Q: The target is a cupin domain-containing protein from Gammaproteobacteria, possibly just one domain of it, and the binder is a 72-residue minibinder.

Target: MSLTLNNKEIISTETGLHVSEIDLTNYIPNIPFELSQFIVDVGGYSPDEFHDEREIWIITSGSGQLTYKGVVCDLKAGQAVKFDPNEVHTIKNTGKQILSVISIWWKDK

Starting design: MSEMERLIEEFFRVFKRLKPYIGPTHRNAIGHVFRVAVNAGNVEKLRKLVEFAKRRLAQAEAEEAAQEAAQQ

A model of the two together, with the target as the first chain:
Amino acid sequence: MSLTLNNKEIISTETGLHVSEIDLTNYIPNIPFELSQFIVDVGGYSPDEFHDEREIWIITSGSGQLTYKGVVCDLKAGQAVKFDPNEVHTIKNTGKQILSVISIWWKDK
Amino acid sequence: MSEMERLIEEFFRVFKRLKPYIGPTHRNAIGHVFRVAVNAGNVEKLRKLVEFAKRRLAQAEAEEAAQEAAQQ
């Protein structure tokens, strides 16, 4: 029996973004959210994205510069940020180490 | 039909079925890789992306079937 959850296969972009889903399907039924993990290489960035799901990013290591709703702000490990549906957001790794993020996302009713 | 055109059609067929099973950042990353590969005419990159999408779809459908069986 494994106490840890598995990541699914990673997809990578030329912008230095590496994304996987965290597999929750065999834990309990009807979990009201999903989890993703992504990593951004030094000097890399997540391409602009927007979607109708609600989302929280939690910075787990490194630091970066978020652009969201016309605001540019610096984020570092331990901070979390929330996104409204269909608002464009992107993060750039402006630090000196790998930027790692856990994403919690769900559909609003 | 060219191999590029065939892969584009296959990508859309697979991706449409895959989208409900994956998160927004994951979908966006796949879409970005697709656009870059098509714009560059990079057949090998597009083929690898289609193969990735097929593996993820197969995994997602297997997980869904197992979940449905556990609910009975």

How does this design sit on the target?

A: All structures and binding outcomes here are computational predictions, and none has been measured experimentally. The binder's second helix supplies most of the interface. Its Pro24 rests against target His51 and Trp105, its Thr25 hydrogen-bonds to target Glu49 and Glu55, and its Arg27 pairs with target Glu53. Further along, its Ile30, His32 and Val33 cover the target stretch from Ile11 to Glu14. The third helix lies over target Lys8 to Ile11. This design is the first reference, the one each round builds on unless a variant improves on it.

Q: What do the binder substitutions Arg27→Asn and Phe52→Leu do?

A: The modelled interaction gets weaker. The short, neutral Asn27 loses the salt bridge to target Glu53. In the third helix, Leu52 still meets target Glu9 and Ile11, but misses Ile10, which the larger ring reaches. Either loss could be responsible.

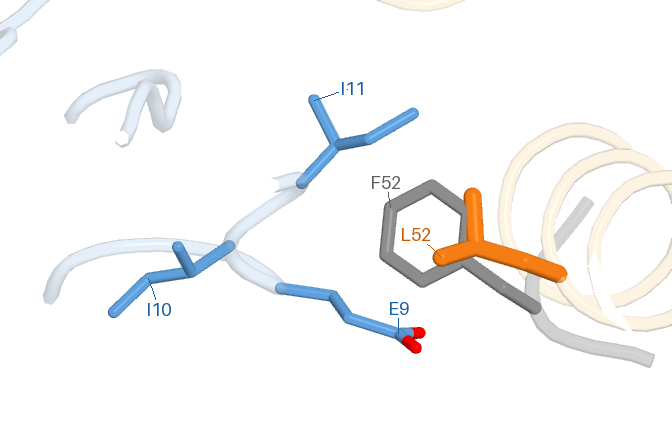
Phe52→Leu beside target Glu9, Ile10 and Ile11, with the old side chain gray, the new one orange and target residues blue. Throughout, dashed lines are the polar contacts of just the one model drawn; the text goes by what most predictions agree on, which may be fewer bonds.

Q: What about Pro24→Ala with Arg27→Gln?

A: The modelled interface deteriorates. Ala24 keeps target His51 but loses Trp105, and Gln27 only grazes target Glu53, with no charge to form a salt bridge. Binder Thr25 also loses its hydrogen bond to target Glu55. New hydrogen bonds elsewhere apparently fail to compensate.

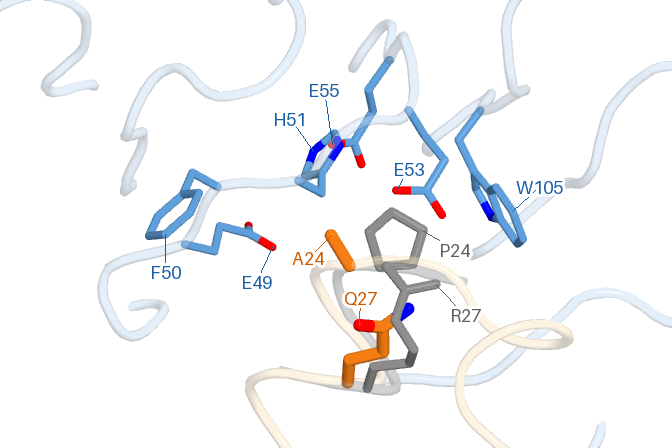
Pro24→Ala and Arg27→Gln near target His51, Glu53 and Trp105.

Q: And Ile22→Met with Leu49→Phe?

A: This is expected to be a weaker binder. Met22, in the loop before the second helix, skims target Glu21 and Trp105 just as isoleucine does. Phe49 settles against target Ile11, but binder Phe52 loses target Ile10 and binder Glu63 loses target Thr25, suggesting that added bulk nudges the third helix.

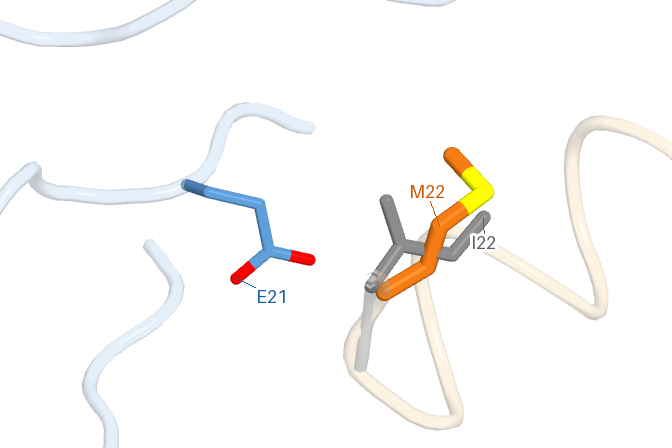
Ile22→Met beside target Glu21.

Q: How do Ala29→Ser and His32→Ser fare?

A: The pair is computed to be unfavorable. Ser29, like alanine, only brushes target Ile11, Thr13, Leu17 and Val19. Ser32 gives up histidine's packing against target Thr13, Glu14 and Pro47, along with its hydrogen bond to Glu14, which seems the likelier cost.

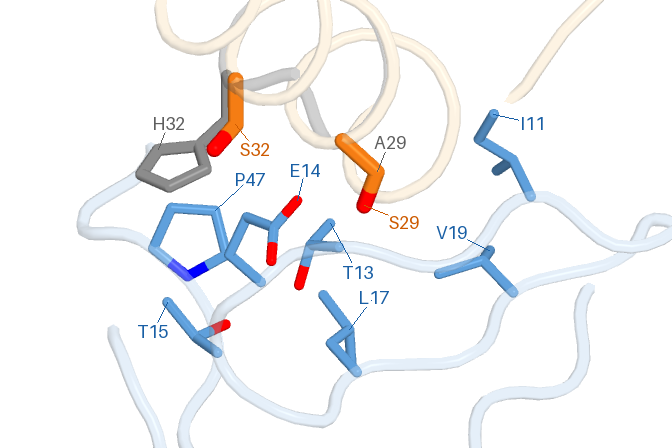
His32→Ser and Ala29→Ser with target Ile11, Thr13, Glu14 and Pro47.

Q: What happens with Ala29→Phe, Val36→Ala and Arg55→Tyr?

A: The design is far less likely to bind, by the model, and has no reliable placement. A ring may not fit where Ala29 faces the target's strands, and tyrosine cannot reproduce Arg55's salt bridge to target Glu9. Val36 has only a marginal contact with target Glu14 to lose.

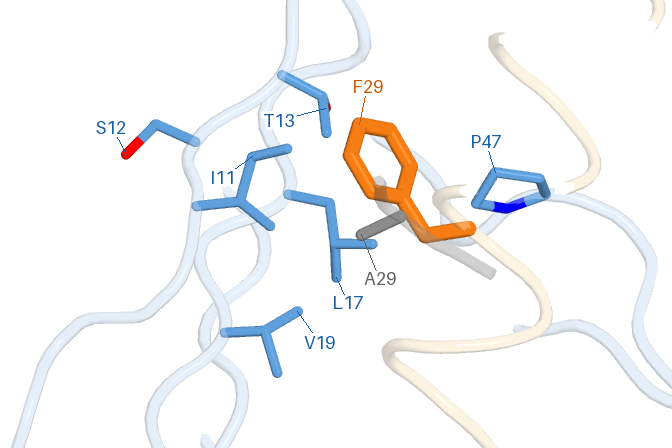
Ala29→Phe among target Ile11, Thr13, Leu17 and Val19.

Q: And Gly23→Leu with Pro24→Leu?

A: The modelled interaction gets much weaker, leaving the pose uncertain. In the reference, Gly23's backbone hydrogen-bonds to target Glu21 while Pro24 meets target His51 and Trp105. Glycine permits tight turns and proline suits the start of a helix, so leucines may distort this corner.

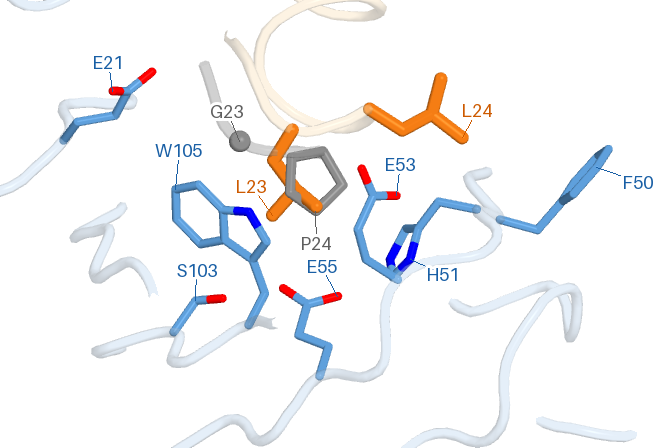
Pro24→Leu and Gly23→Leu near target Glu21, His51 and Trp105.

Q: What comes of Ile30→Pro, Arg55→Lys and Glu63→Gln?

A: They are computed to be strongly unfavorable, and no dependable complex emerges. Proline may break the second helix where Ile30 contacts target Ile11. Gln63 cannot keep glutamate's salt bridge to target Lys8, although Lys55 retains the charge that suits target Glu9.

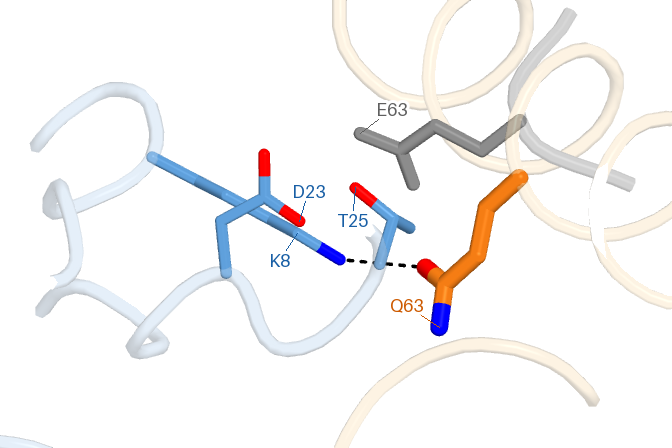
Glu63→Gln beside target Lys8, Asp23 and Thr25.

Q: How about Arg27→Phe with Ala29→Val?

A: Predicted binding is about unchanged, so the reference stays. Val29 fits against target Ile11 and Thr13 more fully than alanine, while Phe27 loses the salt bridge to target Glu53. Hydrogen bonds from binder Gly23 and Thr25 also disappear, and binder Arg56 gains a salt bridge to target Glu21. Gains and losses plausibly cancel.

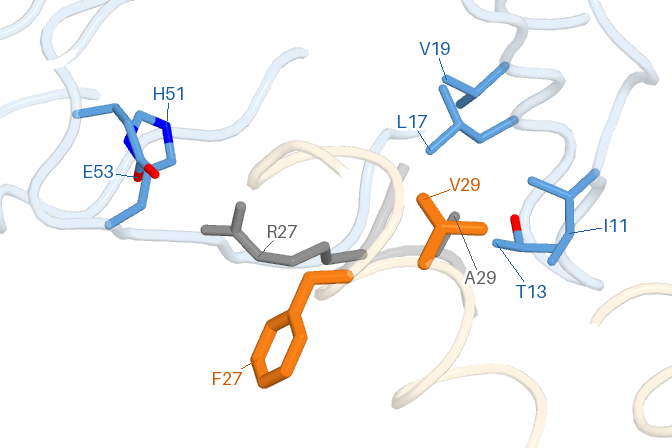
Ala29→Val and Arg27→Phe with target Ile11, Thr13 and Glu53.

Q: What do Ile22→His, Pro24→Met and Glu63→Gln give?

A: The modelled interface deteriorates sharply, with no trustworthy pose. Ile22 has little contact to lose, but the round removes both the proline ring beside target His51 and Trp105 and the charge that pairs with target Lys8. Their effects cannot be separated.

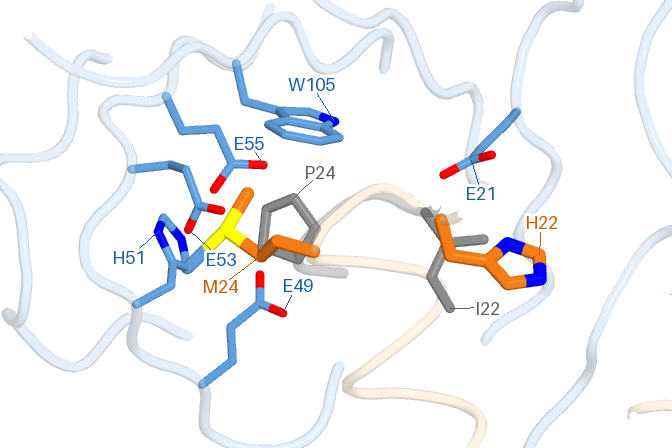
Pro24→Met and Ile22→His near target Glu21, His51 and Trp105.

Q: And Arg27→Gln together with Arg55→Tyr?

A: A much weaker binder is expected, and its position is unresolved. The reference arginines pair with target Glu53 and Glu9 from different helices. Neutralizing both may remove two separate holds on this acidic surface.

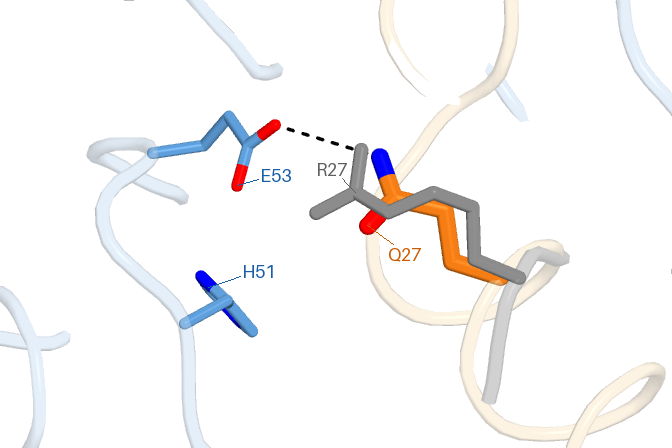
Arg27→Gln beside target His51 and Glu53.

Q: What about Ile22→Tyr, Arg27→Glu and Ala29→Leu?

A: By the model, binding becomes far less likely, and there is no clear pose to inspect. Glu27 would face target Glu53 with a like charge, turning attraction into repulsion. Tyr22 and Leu29 add bulk at lightly contacting positions and might crowd them.

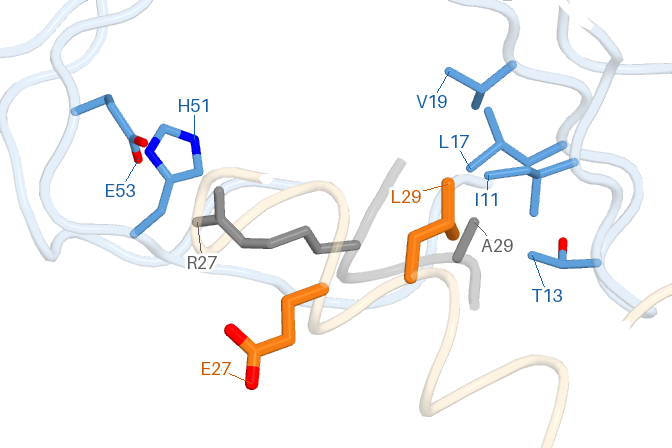
Ala29→Leu and Arg27→Glu with target Ile11, Val19 and Glu53.

Q: What follows from Arg56→Glu and Gln59→Val, in the third helix?

A: The modelled interaction holds about level, and neither is kept. Arg56 lies close to the positive target Lys8, but Glu56 lies close to the negative target Glu9, apparently trading one repulsion for another. Val59 leans on target Lys8 as glutamine does.

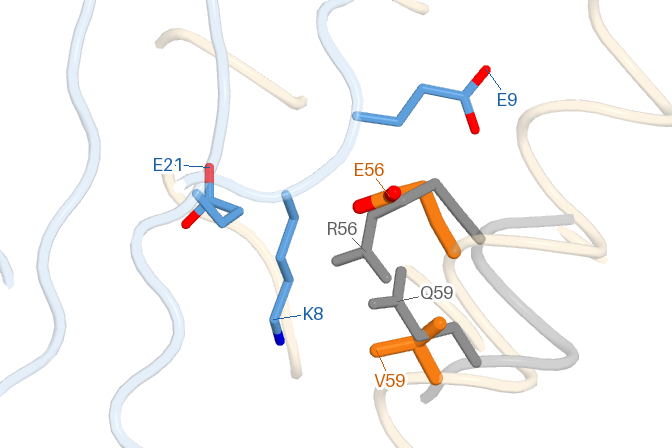
Arg56→Glu and Gln59→Val near target Lys8, Glu9 and Glu21.

Q: And Ile22→Gln, Ala29→Gln and Arg55→Lys?

A: The combination is computed to be very unfavorable, and the binder cannot be placed reliably. Gln29 would push a longer, polar group toward target Ile11, Leu17 and Val19, while Lys55 may reach target Glu9 less well than arginine. The loop substitution could also contribute.

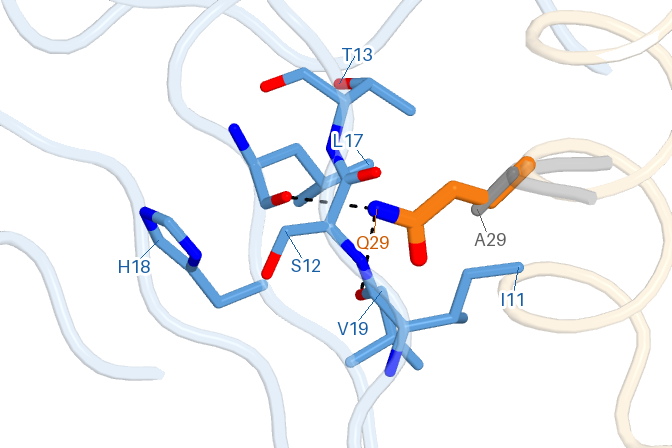
Ala29→Gln among target Ile11, Thr13, Leu17 and Val19.

Q: What do Thr25→Asn and Gly31→Glu do?

A: The modelled interface improves, and this becomes the reference. Asn25 keeps hydrogen bonds to target Glu49 and Glu55, adds one to Ser103 and a backbone bond to Glu49, and shifts its packing from target Val19 to Phe38. An amide both donates and accepts hydrogen bonds, which may suit this polar site. Glu31 makes no lasting target contact, though replacing glycine could steady the helix.

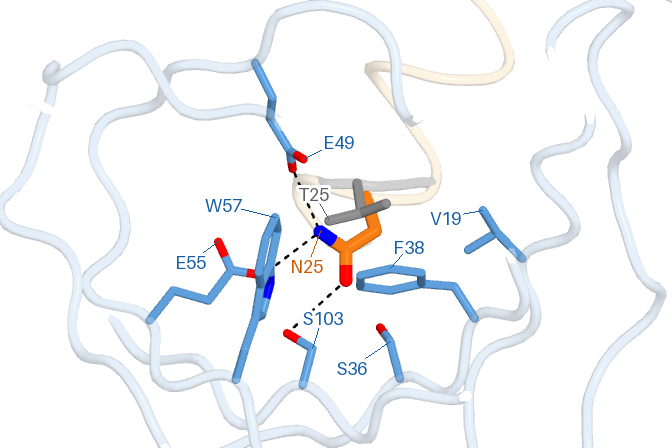
Thr25→Asn with target Val19, Phe38, Glu49, Glu55 and Ser103.

Q: From there, what about Asn25→Thr with His26→Leu?

A: The modelled interaction gets stronger, and both are carried forward alongside Glu31. Binder Thr25 loses target Ser103 but hydrogen-bonds to Glu49 and Glu55 and contacts Val19 and Phe38. Leu26 lies against target Val19 and Glu21, where histidine meets Ile11 and Glu21. Histidine's hydrogen bond to target Glu21 is already gone after the previous round, so a nonpolar replacement may cost little, though its effect is not isolated.

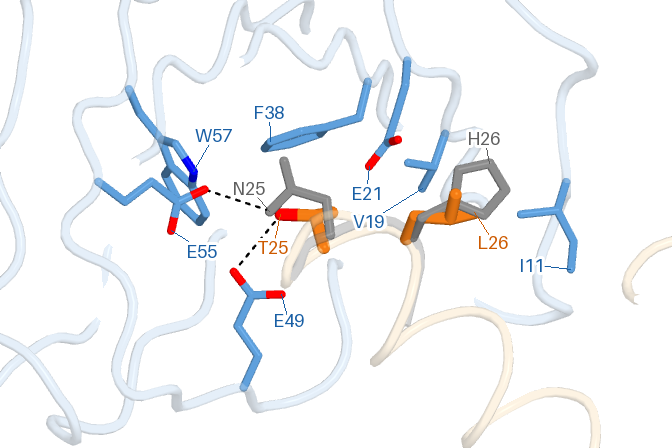
Asn25→Thr and His26→Leu near target Val19, Glu21, Phe38 and Glu55.

Q: How do Leu26→Tyr, Leu49→Ile and Glu63→Ser compare?

A: The design is about as likely to bind, by the model, so the reference stands. Tyr26 spreads over target Ile11, Val19, Ser20 and Glu21 and hydrogen-bonds to the backbone of target Glu9. Ser63 forfeits the salt bridge to target Lys8, perhaps offsetting that gain. Ile49, like leucine, scarcely reaches target Ile11.

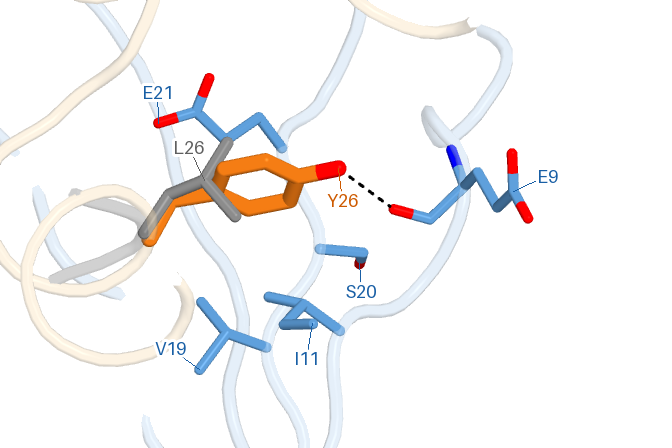
Leu26→Tyr with target Glu9, Ile11, Val19, Ser20 and Glu21.

Q: And His32→Phe with Leu49→Arg?

A: The modelled interface deteriorates greatly. Phe32 still covers target Thr13, Thr15 and Pro47 but loses Glu14, probably because its ring lacks histidine's hydrogen-bonding nitrogens. Arg49 remains at the fringe of target Ile11, so the contacts do not reveal any cost of its new charge.

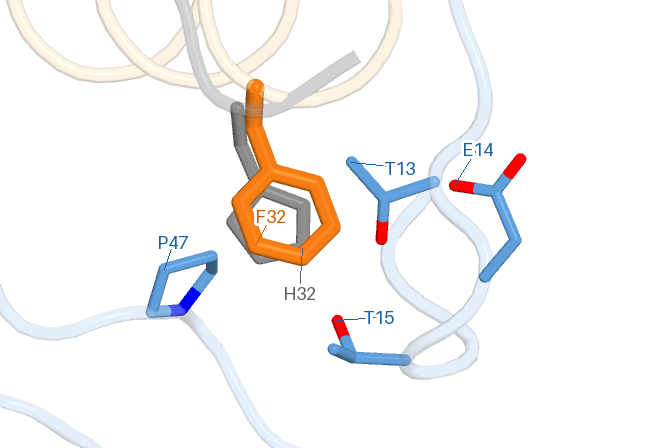
His32→Phe beside target Thr13, Glu14, Thr15 and Pro47.

Q: What happens with Pro24→Glu, Leu26→Glu and Ala29→Lys?

A: This is expected to be a far weaker binder, with no settled pose. Pro24 and Leu26 touch target Glu53 and Glu21 respectively in the reference, so glutamates there would probably be repelled. Lys29 would bring a long, charged side chain to the largely nonpolar patch around target Val19.

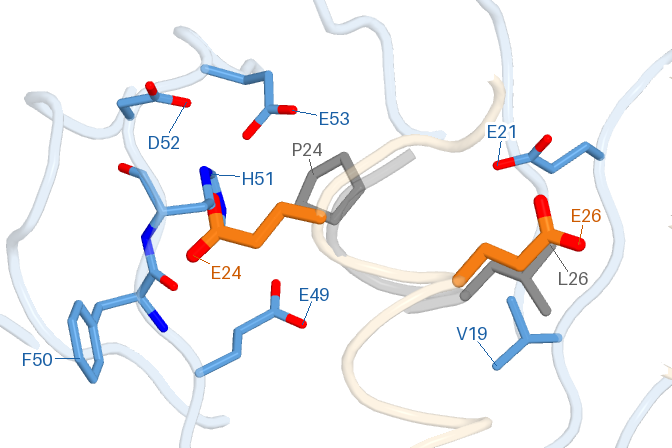
Pro24→Glu and Leu26→Glu laid onto the reference pose, near target Val19, Glu21, His51 and Glu53.

Q: What about Met4→Leu, Phe12→Lys and Thr25→Asn?

A: They are computed to be favorable, and all three are kept. Asn25 again adds a hydrogen bond to target Ser103 while holding Glu49 and Glu55, and sits against target Ser36 and Phe38 instead of Val19 and Phe38. Positions 4 and 12, in the binder's first helix, have no persistent target contact before or after. They might act through the fold, so asparagine cannot take sole credit.

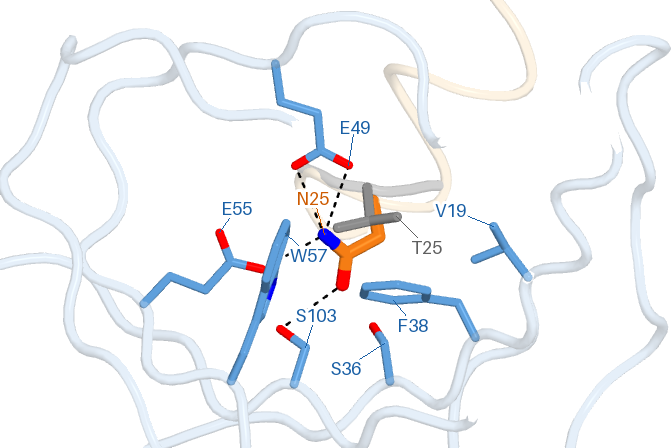
Thr25→Asn with target Ser36, Phe38, Glu49, Glu55 and Ser103.

Q: Which design is best overall?

A: The one from that round, which is expected to be a much stronger binder than the start. It carries Met4→Leu, Phe12→Lys, Thr25→Asn, His26→Leu and Gly31→Glu.

Final design: MSELERLIEEFKRVFKRLKPYIGPNLRNAIEHVFRVAVNAGNVEKLRKLVEFAKRRLAQAEAEEAAQEAAQQ

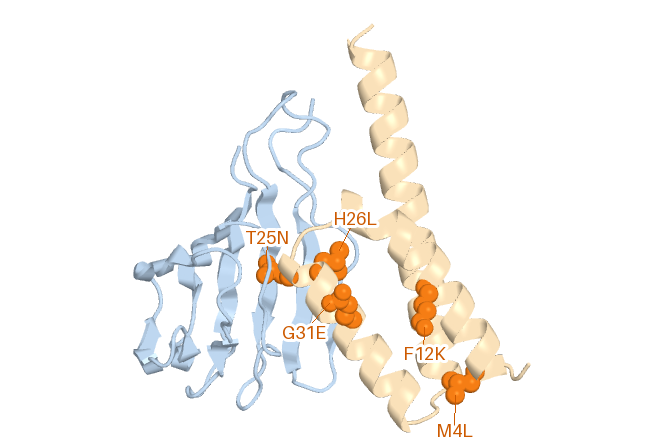
The whole final complex, with the target pale blue, the binder pale orange and side chains that differ from the start as orange spheres.

Q: So what does this target want from a binder?

A: The predictions favor Gly23 and Pro24 leading into the binder's second helix beside target Glu21, His51 and Trp105, followed by a compact polar residue at 25 that hydrogen-bonds to target Glu49 and Glu55. Threonine and asparagine both appear in improved designs, with asparagine also reaching target Ser103. Leucine suits binder position 26, and tyrosine appears tolerated. A small side chain at 29, alanine or valine, fits the patch around target Ile11, which binder Ile30 and Phe52 also cover. At 32, histidine offers both packing and a hydrogen bond to target Glu14.

Around that core, the predictions favor complementary charges, with binder Arg27, Arg55 and Glu63 facing target Glu53, Glu9 and Lys8. They disfavor acidic residues at 24, 26 and 27, long or bulky ones at 29, proline midway through the second helix, and replacing Pro24 or His32. Because every round combines substitutions, each of these preferences is an inference from the overall pattern.